Design review: a helical minibinder against a helix-turn-helix transcriptional regulator

The target is a helix-turn-helix transcriptional regulator from Hydrogenophaga, possibly one domain of it. Proteins of this family typically bind DNA.

Target sequence: MSTSYLEKFHLLPDETFVPVKVFPLMAGIAVSTAWRRAKLEPDFPKPVRLGQRCTRFRLGDIRRFLAEREARCGAS

Starting binder, 91 residues: SNEFELAPGFDMDAALSAFSSAVKNAKSKDEAMSAFRNFVKAAEPGLSDEALFYEYEAYFGYRFLDMLEKIEGDPELERELEDAFDRMMAL

Every structure and outcome here is computed, not measured: the effects are what a structure prediction model expects, and real binding may differ.

The binder's helices 3 and 4 form the starting interface. On helix 3, Y62, F64 and L65 lie against target W35, with F64 also touching S32 and L65 touching K39. L68 rests on R36, and E69 forms a salt bridge with K39. Nearer the start of that helix, E55 meets R53, E57 meets K21 and A58 meets T55. On helix 4, E82 pairs with R36, D86 hydrogen-bonds to S32, and F85 and M89 cover V31. The site is thus one exposed tryptophan among several basic residues. Each step below edits the baseline, the best design so far.

1. The edit is E44->I/A51->P/L65->D/E82->R. Summary line: this edit and binding to the target. Predicted direction: steeply downward. The baseline stays as it was, and the model no longer settles on a reliable placement for the binder. L65 had been lying on W35 and K39, and E82 had been paired with R36; E44 and A51 touch nothing on the target. Arginine at 82 would put like charges together near R36, a likely contributor, but four simultaneous changes cannot be separated.

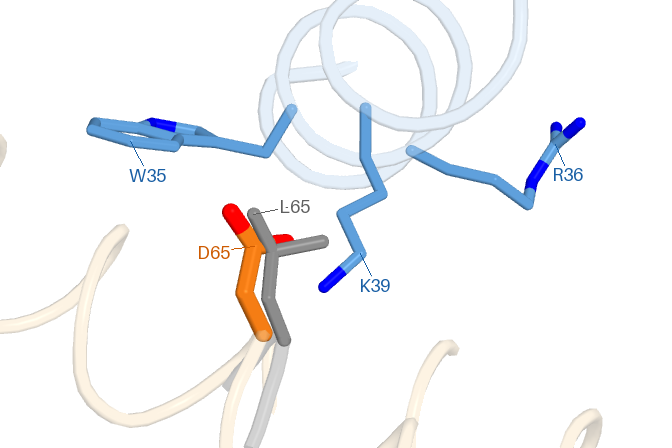
L65->D on binder helix 3, with the old side chain in gray, the new one in orange and target residues W35, R36 and K39 in blue. Only one of the repeated predictions is pictured each time, with dashes for its possible hydrogen bonds; the text follows the consensus of the predictions, so the two can differ.

2. The edit is L65->Y. It appears strongly detrimental to predicted binding, so the baseline keeps L65. This residue sits mid-helix 3 against target W35 and K39, and with tyrosine there the modelled docking becomes unreliable. Tyrosine is bulkier than leucine and carries a polar hydroxyl, so it may not fit the space leucine fills.

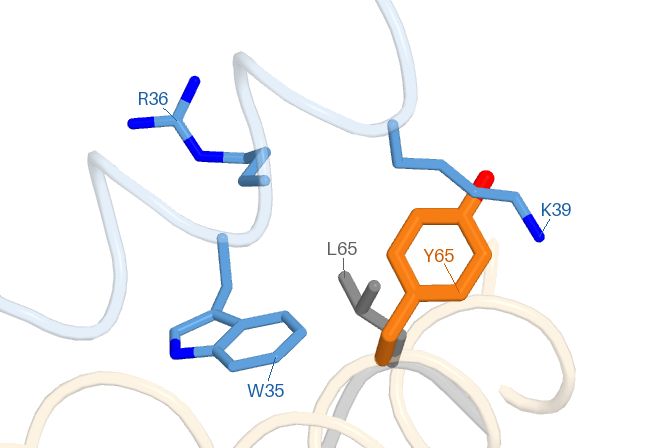
L65->Y beside target residues W35, R36 and K39.

3. The edit is A58->Q. Curator note: with this edit in place, the binder is predicted to bind the target much worse, and the baseline is unchanged. A58 is a small helix 3 residue resting on target T55. With glutamine, no dependable arrangement of the two proteins is predicted. The longer, polar side chain probably crowds a place where alanine fits closely.

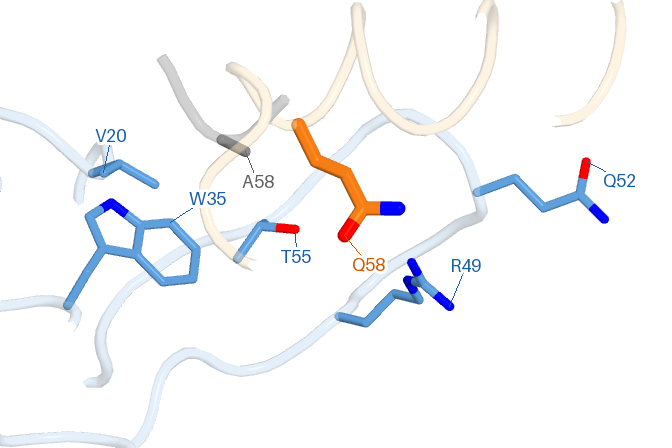
A58->Q near target residues V20, W35, R49, Q52 and T55.

4. The edit is A58->G. When it is modelled, the complex with the target is severely destabilized, and A58 stays in the baseline. Glycine gives up the methyl group that touched T55, and again the predicted pose cannot be trusted. Losing so small a contact hardly accounts for so large a fall, and the contacts offer no fuller explanation.

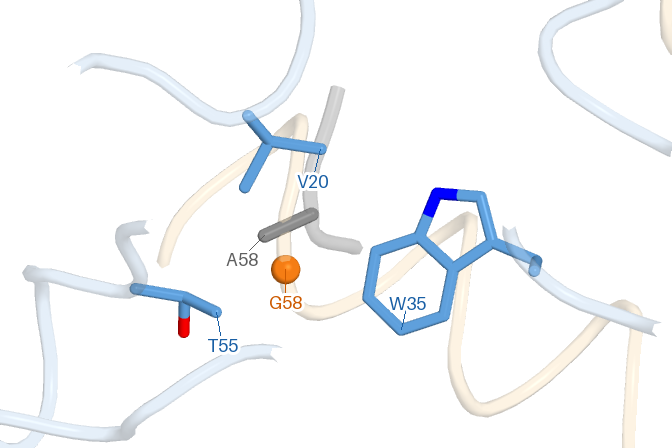
A58->G near target residues V20, W35 and T55.

5. The edit is E57->Q/A58->E. Summary line: the pair and binding to the target. Predicted direction: far downward, with the baseline retained. In the baseline, E57 lies against target K21 and A58 against T55; in the variant neither contact can be read with confidence. Glutamine gives up a negative charge near a lysine, while glutamate puts a larger, charged group in alanine's place. Either could hurt, and the step does not say which does.

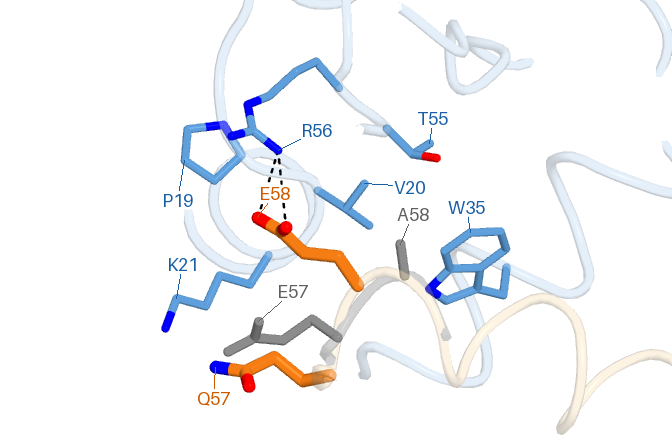
E57->Q and A58->E near target residues P19, V20, K21, W35, T55 and R56.

6. The edit is Y62->E/F64->T. It appears highly detrimental to predicted binding, and the baseline keeps both aromatics. Y62 and F64 both lie on target W35, and F64 also reaches S32. With both replaced, the model loses a credible binding position. The likely reason is that two aromatic surfaces beside a tryptophan are gone at once, though their shares remain unknown.

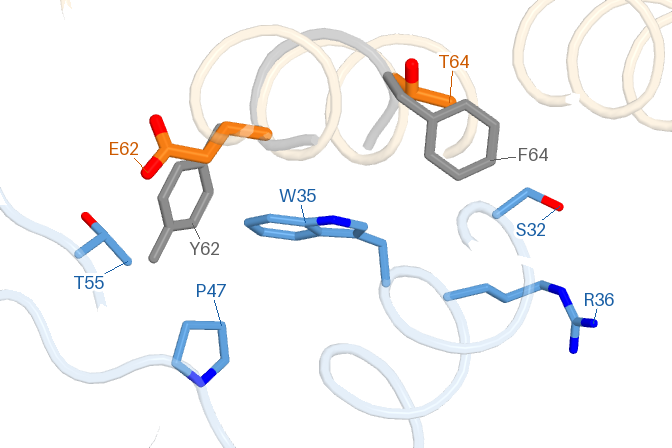
Y62->E and F64->T near target residues S32, W35, R36, P47 and T55.

7. The edit is Y59->E. Curator note: with this edit in place, the binder is predicted to bind the target about the same, so the baseline remains as it was. Y59, on helix 3, has no steady contact with the target. Glutamate there forms a salt bridge with target R49, as opposite charges allow, yet the new contact brings no clear predicted gain.

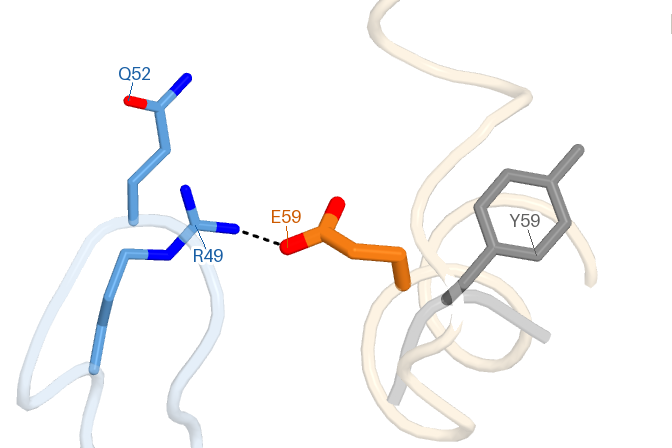
Y59->E near target residues R49 and Q52.

8. The edit is D11->S/N38->D/A58->G/Y59->E. When it is modelled, the complex with the target is stabilized, and all four changes enter the baseline. D11 and N38 have no steady target contact before or after. G58 keeps only a faint touch on V20, W35 and T55, while E59 now lies against R53 and hydrogen-bonds to T55. An acid near arginine is a plausible help, but the gain belongs to the group: neither A58->G nor Y59->E improved the prediction alone.

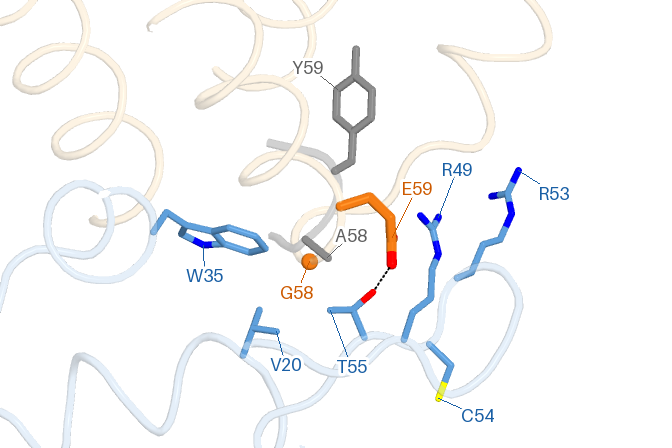
A58->G and Y59->E near target residues V20, W35, R49, R53, C54 and T55.

9. The edit is E5->K/P8->G. Summary line: the pair and binding to the target. Predicted direction: upward, so K5 and G8 join the baseline. Both positions are in the binder's leading loop, away from the target. The visible change is elsewhere: the E59 side chain gains hydrogen bonds to the backbone of C54 and T55. How the loop would cause that is not evident from the contacts.

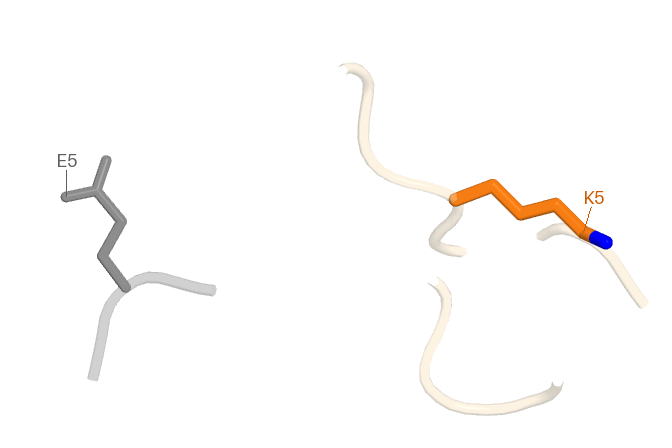
E5->K in the binder's leading loop, with no target residue close enough to be drawn.

10. The edit is E59->Y/G61->E/L65->D/M89->L. It appears severely detrimental to predicted binding, and the baseline is kept. E59 had been bonding to C54 and T55 and lying on R53, L65 covering W35 and K39, and M89 covering V31; G61 only grazed W35. No trustworthy pose survives. An acid replacing L65 removes greasy surface beside W35, which may matter, but the four changes are confounded.

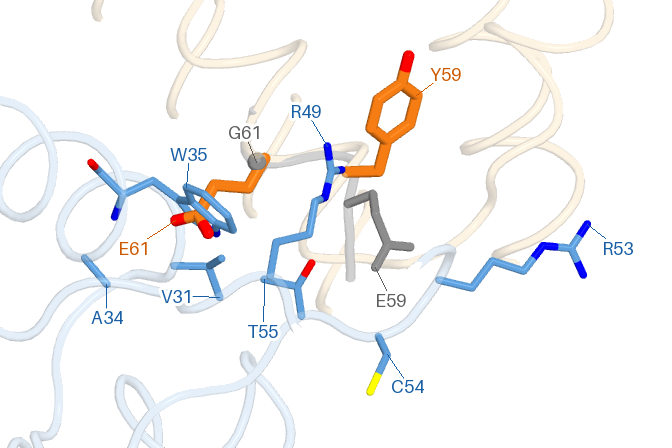
E59->Y and G61->E near target residues V31, A34, W35, R49, R53, C54 and T55.

11. The edit is K5->E/G8->P/L52->K/G58->A. Curator note: with this edit in place, the binder is predicted to bind the target about equally well, and the baseline does not move. Three of the changes restore starting residues. A58 again rests on W35 and T55, D13 pairs with R53, F53 meets K21 and Y54 meets P19. Against that, E59 loses R53 and its backbone bonds to C54 and T55. Gains and losses may roughly cancel; residue 52 itself touches nothing on the target.

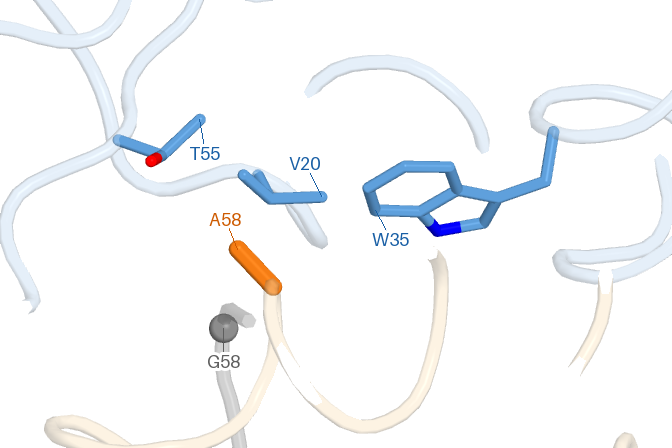
G58->A near target residues V20, W35 and T55.

12. The edit is F64->W/F85->W. When it is modelled, the complex with the target is drastically destabilized, and both phenylalanines stay in the baseline. F64 lies on S32 and W35 from helix 3, F85 on S32 from helix 4. With two tryptophans the predicted placement falls apart. Aromatic character is kept, so added bulk is the likelier problem, though the step cannot tell which position suffers.

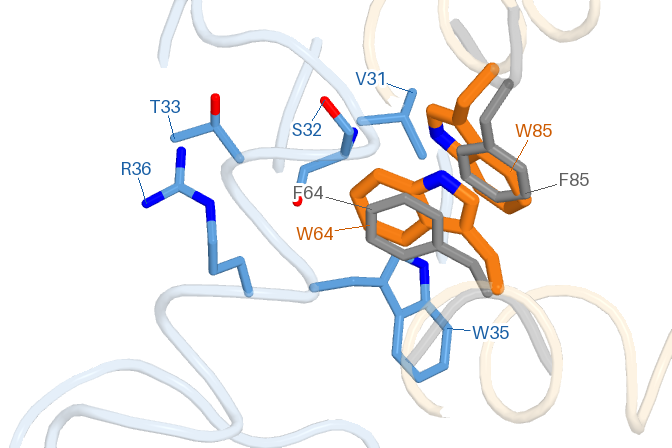
F64->W and F85->W near target residues V31, S32, T33, W35 and R36.

13. The edit is F64->Y. Summary line: this edit and binding to the target. Predicted direction: downward, though less steeply than in many steps, and F64 stays. The pose holds, and Y64 still touches S32 but no longer W35. F85 gains V31, while E82 loses S32 and E59 loses its bonds to the backbone of C54 and T55. The one added hydroxyl probably suits the spot beside W35 poorly.

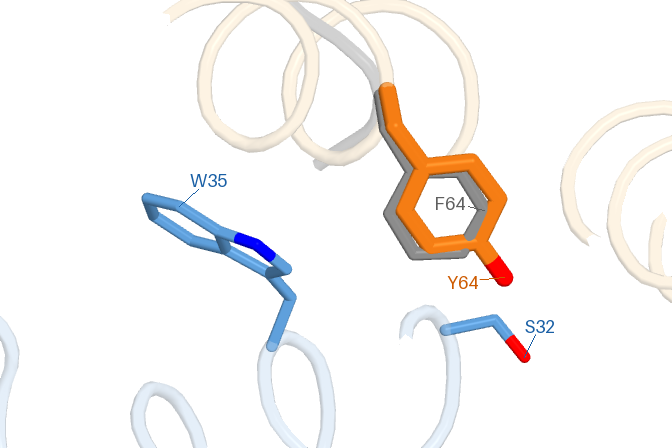
F64->Y near target residues S32 and W35.

14. The edit is E57->D/F64->Y/L68->F/D86->M. It appears profoundly detrimental to predicted binding, leaving the baseline alone. D86 had been hydrogen-bonding to S32, side chain and backbone, L68 lying on R36, and E57 only grazing K21. The variant gives no reliable contacts. Methionine cannot replace the hydrogen bonds of an acid, a reasonable partial cause; F64->Y was already unfavorable alone, and the other shares are unknown.

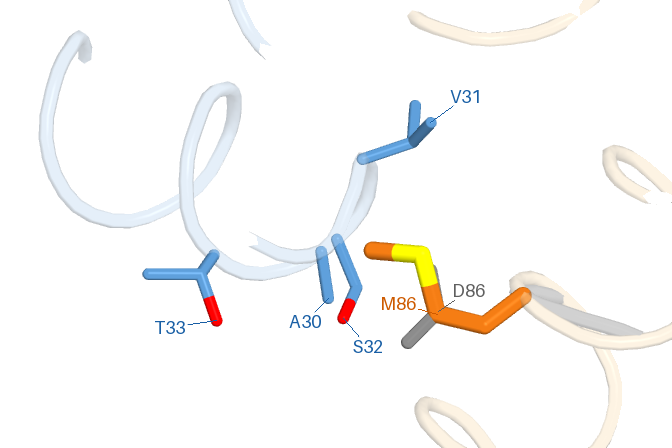
D86->M near target residues A30, V31, S32 and T33.

15. The edit is L52->A. Curator note: with this edit in place, the binder is predicted to bind the target better, and A52 enters the baseline. Residue 52, on helix 3, touches no target residue in either form. Around it, D13 gains a salt bridge with R53, Y56 a hydrogen bond to R53, and Y54 a contact with P19, while E59 gives up R53 and the backbone of C54 and T55. The smaller side chain may let the helix settle differently, but that is only an inference.

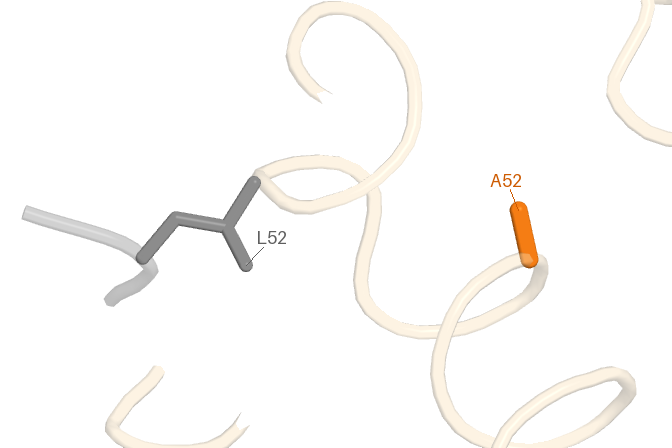
L52->A on binder helix 3, with no target residue close enough to be drawn.

16. The edit is D13->L/E55->Y/E57->N/E82->R. When it is modelled, the complex with the target is heavily destabilized, and the baseline stands. Here the contacts can still be read. D13 and E55 lose salt bridges with R53, E57 loses hydrogen bonds to the backbone of V20 and K21, and E82 loses its salt bridge with R36. Y55, N57 and R82 keep some touching contact. Removing four acids from a basic surface plausibly explains the drop, without ranking them.

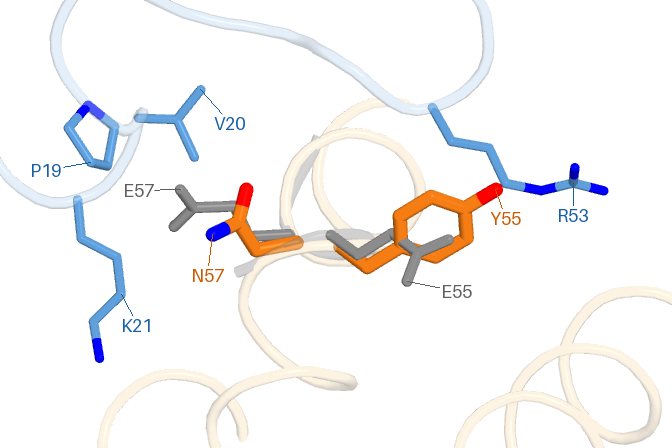
E55->Y and E57->N near target residues P19, V20, K21 and R53.

The best design is therefore the baseline left by step 15, carrying E5->K, P8->G, D11->S, N38->D, L52->A, A58->G and Y59->E. It is predicted to bind far better than the starting binder.

Final binder sequence: SNEFKLAGGFSMDAALSAFSSAVKNAKSKDEAMSAFRDFVKAAEPGLSDEAAFYEYEGEFGYRFLDMLEKIEGDPELERELEDAFDRMMAL

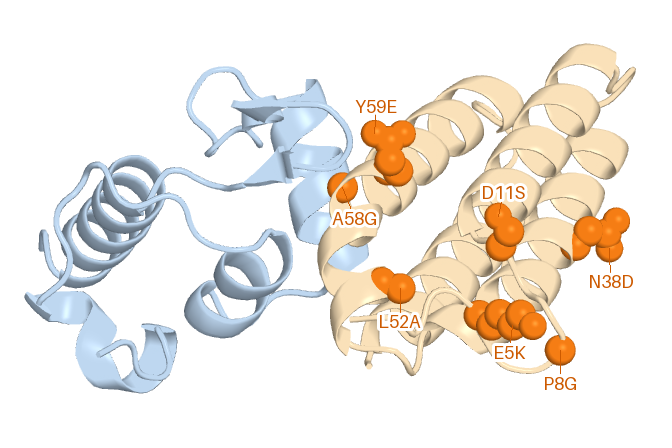
The whole final complex, with the target in pale blue, the binder in pale orange and the side chains that differ from the start as orange spheres.

What this target wants from a binder, as far as the predictions favor anything, is a greasy, aromatic center ringed by acids. Around W35, keep Y62, F64 and L65. Tyrosine fails alone at both 64 and 65, so close relatives are not safe swaps; the case for Y62 rests on one paired edit. On helix 4, F85 and M89 cover V31 and D86 bonds to S32, but their replacements were tested only in groups.

Near R36, R49 and R53, the predictions favor acids: E82, E59, and D13 with E55. E57 reaches the backbone of V20 and K21. Avoid arginine at 82, which appears only in losing groups, and be wary of neutral replacements at 13, 55 and 57, remembering that none was tested alone.

Position 58 needs a small residue. Glutamine fails alone, and glutamate fails within a pair, while glycine depends on its surroundings: poor alone in the starting design, yet part of the best one. Finally, look beyond direct contacts. L52->A alone improves the prediction without touching the target, so residues behind the interface deserve testing too.